# Nanobody side chains at the surface of a DUF6968 protein

The target is a DUF6968 domain-containing protein from Asticcacaulis.

Target sequence: MARGPMNTVVVRERLYAAYPGQTPFEVIVEIGTPYAFEGGDSEWVCPVSIPALNYTDQQVHGGSALQALCLALCMVRMHLTLVRDEGGRLSYTANGEDDYDIVSSFGLSDVSQNTN

Starting nanobody, numbered sequentially along the chain: QVQLVQSGGGLVQAGGSLRLSCAASVRDFRIKKMGWYRQAPGKQRELVADIFSEDGRSYADSGKGRFTISRDNAKNTVYLQMNRLKPEDTAVYYCHALFVFGTIREAWGQGTQVTVSS

Predicted structure:
């Protein structure tokens, strides 16, 4: 009954990544409920885990629950983008069918000037 | 390309402290995130801590409460303060950065050995 940093998962997304000539591997993204940090005044923490990308059990700090969650989402987006920009392909299926579109999934489709 | 030059590290007794630094040689690149990974013998490289825009920071559970990441934006330098070091912290520590040059790119430092003896 222990409650760790990921005691309530608000996002769990199963994806697959594949680099050219390699077998696809599973990428599971988990984001937990932001919680108030005991050791800090007005500090919040959002747990994030993407084990396949070596981003396991990370505690993202922010000045509010909202900010901690937003920074956690930014971290996830950046790591997935790195996979794609290094030549990897993201998909919802193990065989590379049903492309996963980072921009659309993160709601950035109407931001024409965002190169960051 | 971006070059990351690390300093710090070495041998320290358990309970001791070390401070790692990593300077980025950037002039026309925009750094999105800098931080530290570590790799112990026989293990996969793991993220220890990172810092990005507007002081957003993350820490791995293994260093929680003992490690602090900070940044000097004027020097494009990131520091990792490691306190109450344990033998389990023994690893090669690599500076890492994500930056924009057309697309998102990454750079790695040369690595520095941290050895914690009991």
């Amino acid at each position: 009954m222990a409650r760790g940093p990921m005691n309530t998962v608000v996002v769990r997304e199963r994806l697959y990544a594949a680099y050219p000539g390699q077998t696809p591997f599973e990428v599971i993204v988990e984001i937990g409920t932001p919680y108030a940090f005991e050791g800090g005044d007005s500090e919040w923490v959002c747990p994030v885990s993407i084990p396949a990308l070596n981003y396991t059990d990370q505690q993202v700090h922010g000045g509010s629950a909202l900010q901690a969650l937003c920074l956690a989402l930014c971290m996830v987006r950046m790591h997935l983008t790195l996979v794609r920009d290094e030549g990897g392909r993201l998909s919802y299926t193990a065989n590379g069918e049903d492309d996963y579109d980072i921009v659309s999934s993160f709601g950035l489709s109407d931001v024409s000037q965002n190169t960051n | 390309q971006v070059q990351l030059v690390q300093s710090g590290g070495g041998l320290v007794q358990a309970g001791g402290s070390l401070r790692l630094s990593c300077a980025a040689s950037v002039r026309d690149f925009r750094i999105k995130k800098m931080g530290w990974y570590r790799q112990a013998p026989g293990k996969q490289r793991e993220l220890v801590a990172d810092i990005f825009s507007e002081d957003g920071r993350s820490y791995a559970d293994s260093g929680k409460g003992r490690f602090t990441i900070s940044r000097d934006n004027a020097k494009n330098t990131v520091y990792l303060q490691m306190n109450r070091l344990k033998p389990e912290d023994t690893a090669v520590y690599y500076c890492h950065a994500l930056f924009v040059f057309g697309t998102i790119r990454e750079a790695w430092g040369q690595g520095t050995q941290v050895t914690v003896s009991s």

All structures and effects on binding described here are computed, and none has been measured.

## The CDR2 strand and the CDR3 loop

Grafting S58F onto the starting nanobody, the first template, greatly loosens its predicted grip on the target. In CDR2, the binder's Ser58 hydrogen-bonds to target Tyr55 and lies against target Val60. Phenylalanine removes the hydroxyl and adds a ring that may not fit, although the mutant cannot be placed reliably enough to confirm this.

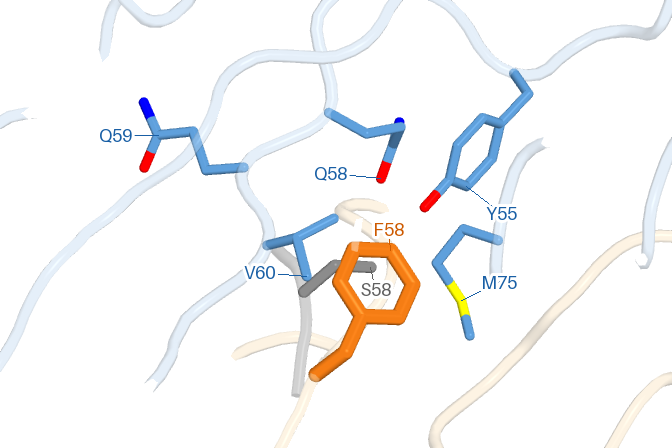
S58F near target Tyr55, Gln58 and Val60, with the old side chain gray, the new one orange and target residues blue. Each close-up shows one of several predicted models, with close polar atoms joined by dashes; the description keeps to bonds found in a majority of the models.

The combination of R30G, G56M and E106Q amounts to a predicted loss for binding. The binder's Arg30 only grazes target Asn116, and its Gly56 only grazes target His61 and Leu71. Binder Glu106 sits near the like charge of target Glu86, so a neutral glutamine might be expected to help. With no dependable model of this complex, the loss remains unexplained, and the template stands.

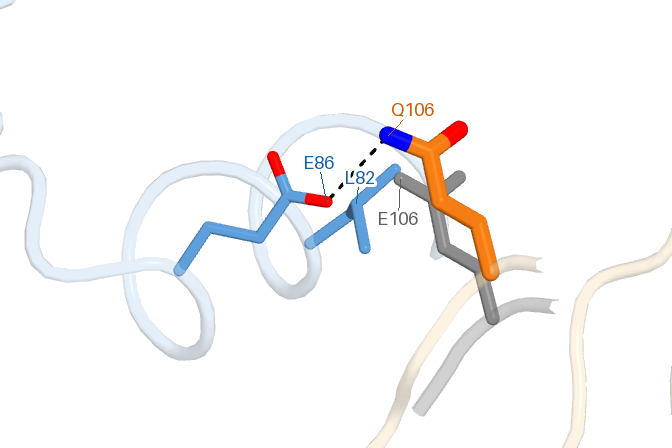
E106Q beside target Leu82 and Glu86.

In brief, the forecast for F52A with R57H is much worse. The binder's Phe52 covers target Leu71, Cys74 and Met75, a nonpolar patch that alanine is too short to span. Its Arg57 bonds to target His61 through the backbone, which histidine could also do. Losing the ring is therefore the likelier cause, but the replacements come together and the mutant's position is uncertain.

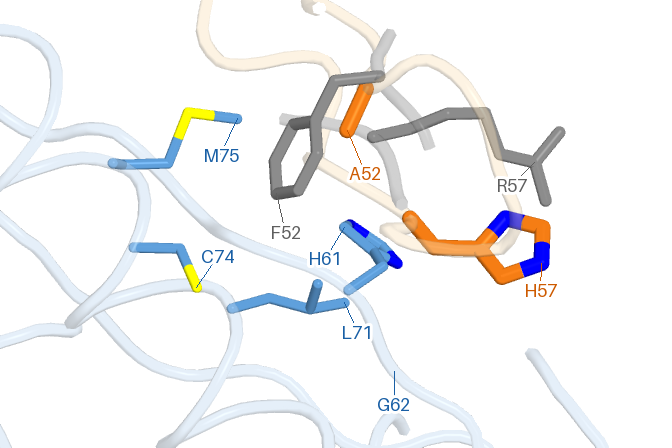
F52A and R57H laid onto the template's pose, near target His61, Leu71, Cys74 and Met75.

With I104L, the binder is predicted to hold the target more firmly. In CDR3, Ile104 rests on target Thr81 and makes a backbone hydrogen bond to target Asp85. Leucine keeps both and also packs against target Leu82 and Asp85, while the binder's framework Leu47 gains a backbone hydrogen bond to target Gln58. Moving the side-chain branch one carbon outward apparently suits this helical surface. The mutant becomes the template.

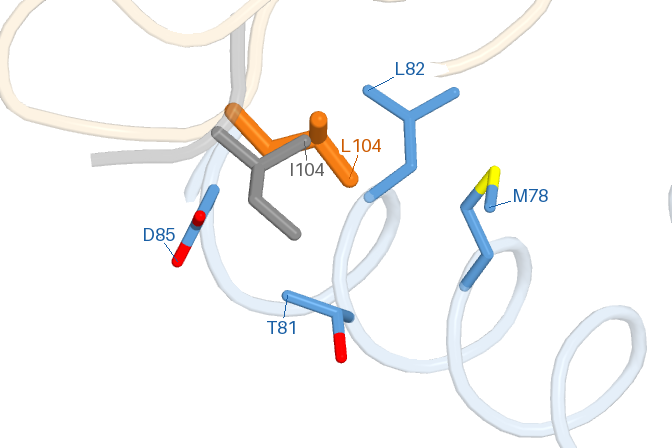
I104L among target Met78, Thr81, Leu82 and Asp85.

Adding S58F and L98F to this template sharply weakens its modelled grip. The binder's Ser58 now hydrogen-bonds to both Tyr55 and Gln58 of the target, while its Leu98 lies on target Met78 and Leu82. No trustworthy arrangement emerges for the mutant. Since S58F already does badly alone, the result says little about a ring at position 98.

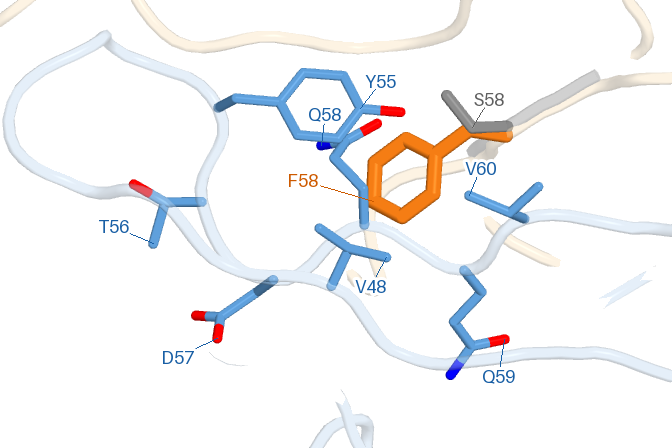
S58F laid onto the template's pose, near target Tyr55, Gln58 and Val60.

Taken together, L98I, T103K and E106R are a computed gain for binding. The binder's Ile98 keeps leucine's contacts with target Met78 and Leu82. Its Lys103 lies against target Asp85, as threonine does, and adds a hydrogen bond to that residue's backbone. Its Arg106 packs on target Leu82 and turns the like-charge pairing with target Glu86 into a salt bridge. Meanwhile, binder Lys33 trades contact with target Met75 for a hydrogen bond to target His79. Positive charge plausibly suits this acidic stretch of helix, though no replacement can claim the gain alone. All three enter the template.

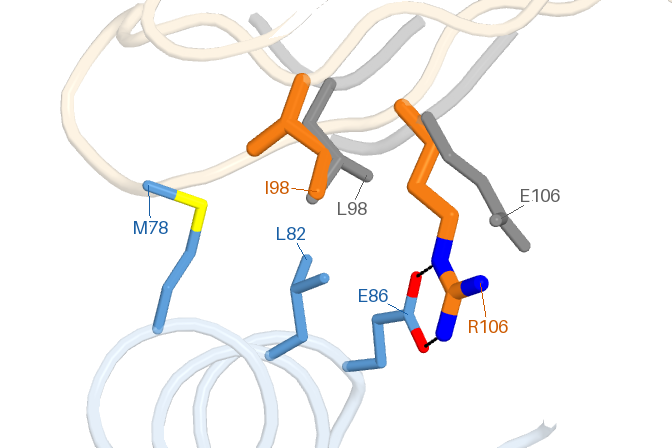
L98I and E106R against target Met78, Leu82 and Glu86.

## Binder position 58 and the target's strand

In a word, the prediction for S58T is worse. Threonine preserves serine's hydrogen bond to target Tyr55 and its contact with target Val60, but it merely packs against target Gln58, where serine forms a hydrogen bond. Binder Lys33 regains target Met75, without offsetting the loss. The extra methyl group may keep the hydroxyl from its best orientation, and the template retains serine.

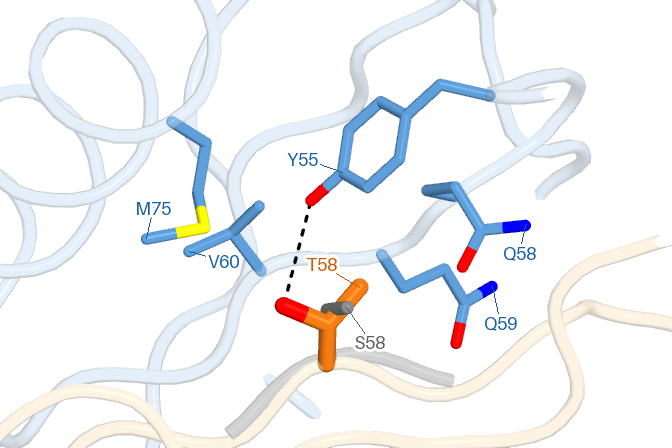
S58T beside target Tyr55, Gln58 and Val60.

With R57T and S58D, the binder is expected to hold the target less firmly. Its Thr57 maintains arginine's backbone bond to target His61. Its Asp58 hydrogen-bonds to target Tyr55 and packs against that residue and Val60, but loses the bond to target Gln58. A charged carboxylate may be costly in this partly nonpolar setting, although R57T could also contribute. Neither replacement is kept.

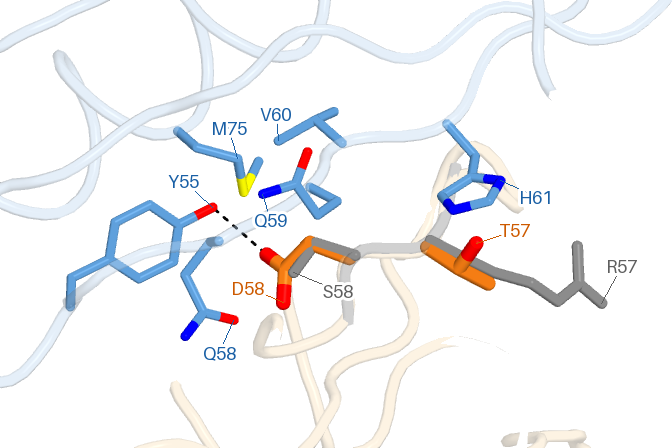
S58D and R57T near target Tyr55, Gln58, Val60 and His61.

Introducing K33F and S58V loosens the template's computed grip. In CDR1, Phe33 touches target Met75 and Met78 but cannot make lysine's hydrogen bond to target His79. The binder's Val58 packs on target Gln58, Val60 and Met75, giving up serine's hydrogen bonds. Target Met78 gains binder Lys32 and Leu104 as neighbors but loses Ile98, and binder Asp61 loses its hydrogen bond to target Gln59. The added nonpolar contact does not seem to repay the lost polar bonds.

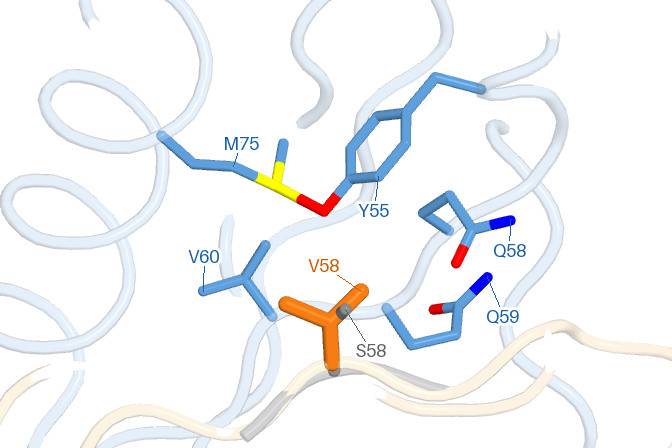
S58V beside target Gln58, Val60 and Met75.

The pairing of S58K with L104Q represents a large predicted loss for binding. Lysine puts a long, charged chain in place of the binder's compact Ser58, and glutamine puts a polar amide where its Leu104 lies on target Thr81, Leu82 and Asp85. Either could be harmful, but the mutant has no reliable placement from which to judge. The template is unchanged.

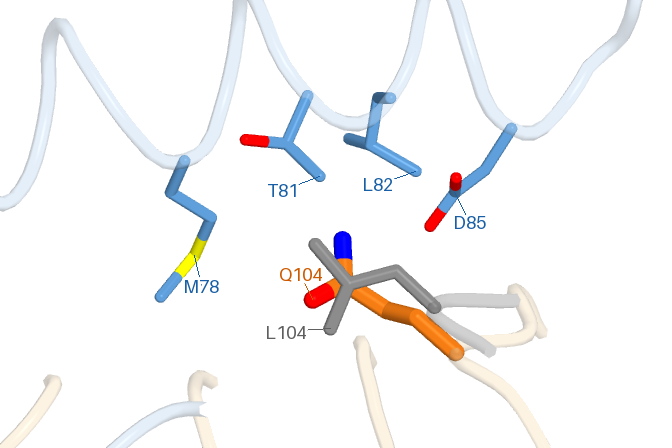
L104Q laid onto the template's pose, near target Thr81, Leu82 and Asp85.

## The helical face from target Gln67 to Glu86

The modelled verdict on K32E with G56F is, in a word, better. The binder's Glu32 only brushes target Met78, just as lysine does. At position 56, glycine scarcely reaches target His61 and Leu71, whereas phenylalanine packs against target Gln67 and Leu71. Binder Lys33 also picks up target Met75. The ring covering previously unused surface is the more visible explanation, though the charge reversal may contribute. Both replacements pass into the template.

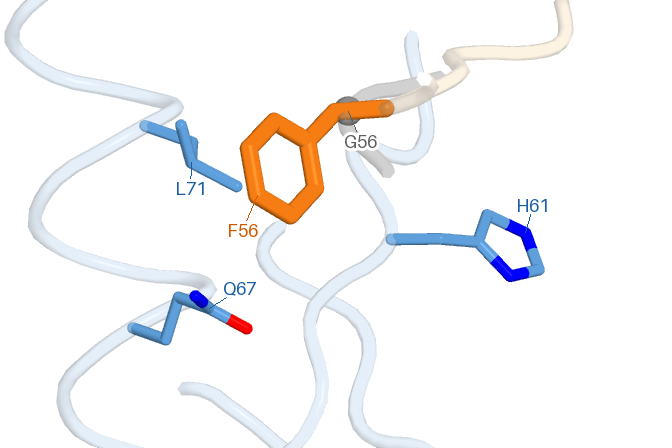
G56F near target His61, Gln67 and Leu71.

With F56M, Y59S and L104Y, the binder holds the target far less firmly in the prediction. Its Met56 keeps target Leu71 but loses Gln67. Its Ser59 preserves the backbone bond to target Gln59 but lacks the ring that rests on target His61. Its Tyr104 reaches target Met78 and keeps the backbone bond to Asp85, yet no longer packs against that aspartate. Binder Phe52 also shifts from target Leu71 toward Met78, and binder Asp61 loses its hydrogen bond to target Gln59. The damage may well be shared among these changes.

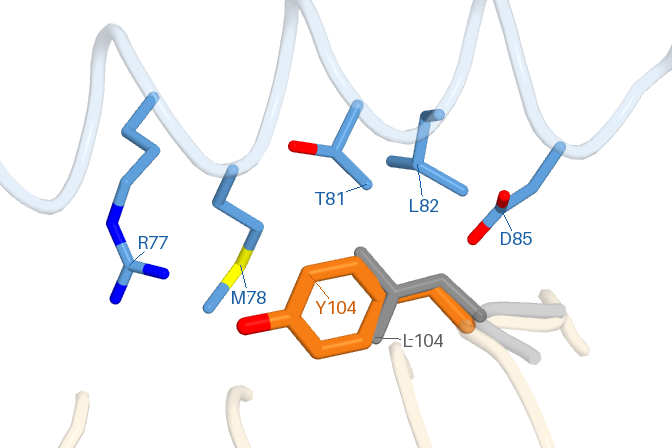
L104Y among target Met78, Thr81, Leu82 and Asp85.

Grafting F52Y and R57L onto the template greatly loosens its expected grip. The binder's Leu57 retains the backbone bond to target His61, and its Ser58 recovers a hydrogen bond to target Tyr55 that the current template lacks. Its Tyr52, however, lies on target Met78, leaving the Leu71 and Met75 patch that phenylalanine covers. The added hydroxyl may be unwelcome on that nonpolar surface, although R57L cannot be ruled out as a cause.

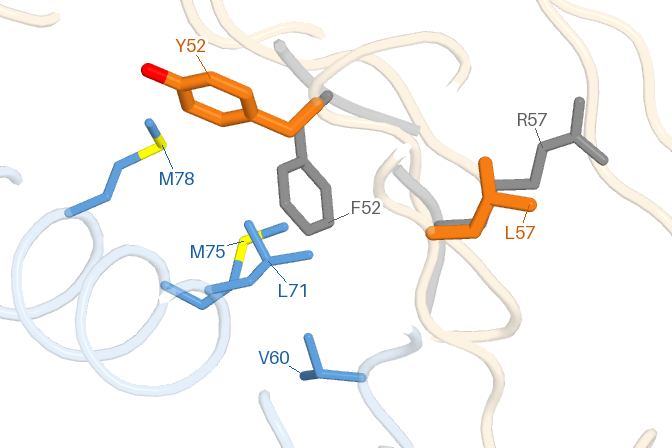
R57L and F52Y near target Val60, Leu71, Met75 and Met78.

On its own, F56L is a large modelled loss for binding. Leucine still touches target Leu71 but, like methionine, misses target Gln67. This single replacement isolates the value of the binder's Phe56 and suggests that nonpolar character is not enough: a broad, flat ring seems necessary to span both target residues. Phenylalanine stays in the template.

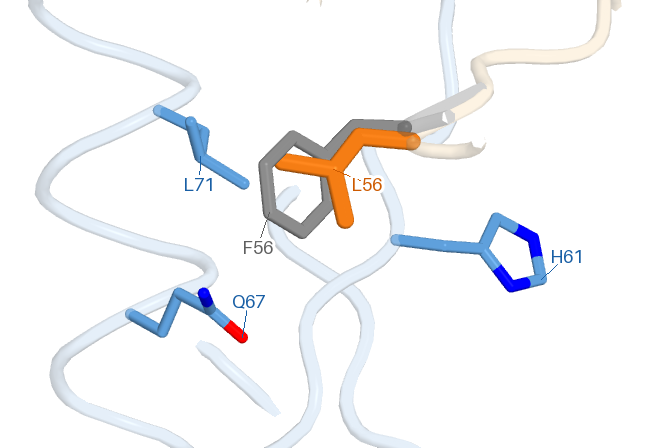
F56L near target Gln67 and Leu71.

Summed up briefly, K33R with F52I and R57K is predicted to be much worse. The binder's Arg33 reproduces lysine's contacts with target Met75, Met78 and His79, and its Lys57 keeps the backbone bond to target His61. Its Ile52, by contrast, leaves target Leu71 and Met75 and only skims Met78. Binder Phe56 moves off target Gln67 onto Cys74 and Met75, and binder Ile98 loses target Met78. The return of the hydrogen bond from binder Ser58 to target Tyr55 does not compensate. The pattern points to position 52, without proving it responsible.

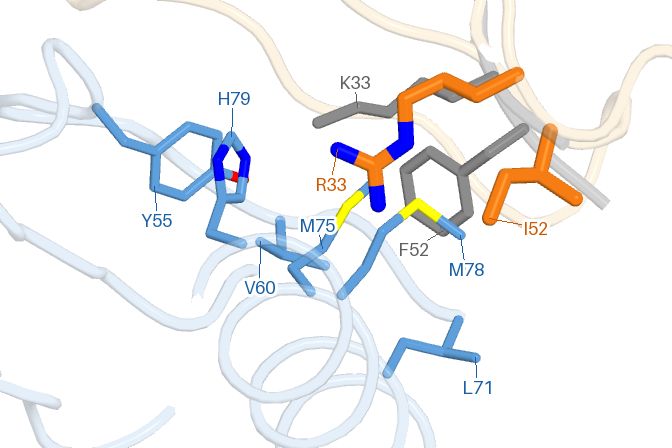
K33R and F52I near target Leu71, Met75, Met78 and His79.

With R106N, the binder is computed to hold the target less firmly. Asparagine still packs on target Leu82, but it offers target Glu86 a neutral hydrogen bond in place of arginine's salt bridge and packing. Binder Lys33 also loses target Met75. The comparison supports a long, positively charged side chain here, and Arg106 remains in the template.

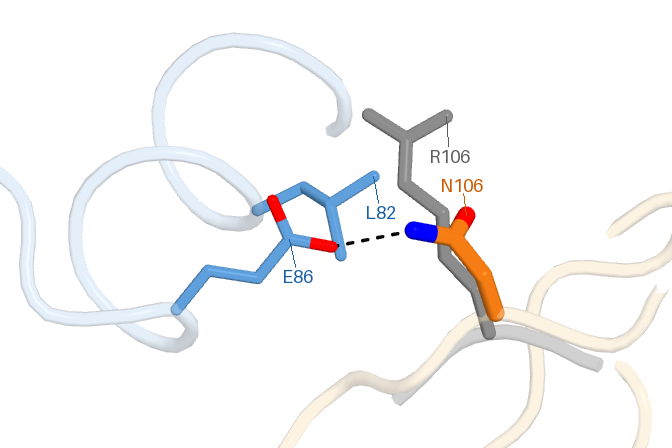
R106N beside target Leu82 and Glu86.

Placing F52L, R57T and S58D on the template weakens its predicted grip. The binder's Leu52 keeps target Met75 but loses Leu71, while its Thr57 preserves the backbone bond to target His61. Its Asp58 again hydrogen-bonds to target Tyr55 at the expense of Gln58. Because R57T and S58D together already lower predicted binding in an earlier template, the cost of leucine cannot be separated out. None of the three is adopted.

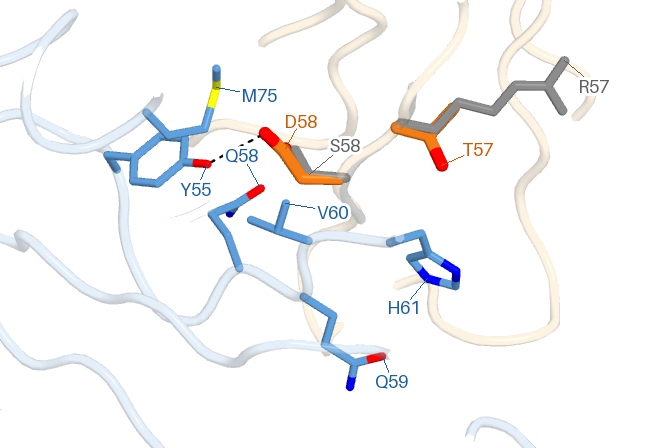
S58D and R57T near target Tyr55, Gln58, Val60 and His61.

## What the target wants from a binder

The best design carries K32E, G56F, L98I, T103K, I104L and E106R. It is predicted to bind far better than the starting nanobody, and its interface is modelled with moderate confidence.

Its sequence is: QVQLVQSGGGLVQAGGSLRLSCAASVRDFRIEKMGWYRQAPGKQRELVADIFSEDFRSYADSGKGRFTISRDNAKNTVYLQMNRLKPEDTAVYYCHAIFVFGKLRRAWGQGTQVTVSS

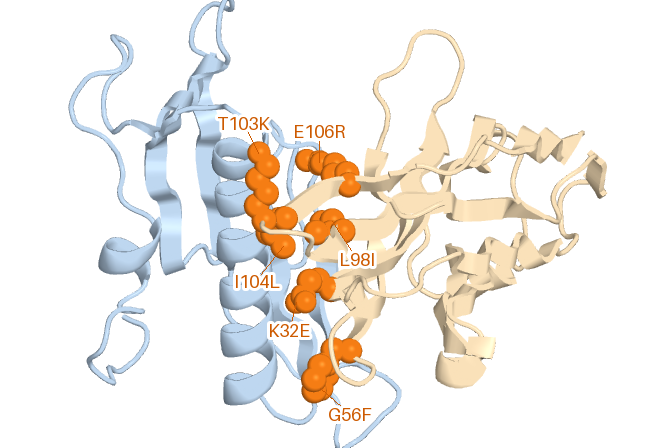
The whole final complex, with the target pale blue, the binder pale orange and side chains that differ from the start as orange spheres.

Along the target's strand and adjoining loop, the predictions favor backbone pairing of binder Arg57, Tyr59 and Asp61 with target His61, Gln59 and Asp57, respectively, supported by binder Leu47 on target Tyr55 and Gln58. Binder position 58 appears to need serine's small hydroxyl, since every mutant with a larger residue there fares worse.

On the helical face, they favor phenylalanine at binder positions 52 and 56, covering target Gln67, Leu71 and Met75, with binder Lys33 reaching target His79. Aliphatic side chains suit binder positions 98 and 104, around target Met78, Thr81 and Leu82, with leucine preferred to isoleucine at 104. Target Asp85 and Glu86 are best met by positive charge, with firmer evidence for binder Arg106 than for Lys103.

The changes to avoid, on these predictions, are bulk at binder position 58, loss of the ring at 56 and loss of the positive charge at 106. Replacing binder Phe52 also looks unfavorable, although every such mutant carries other replacements too.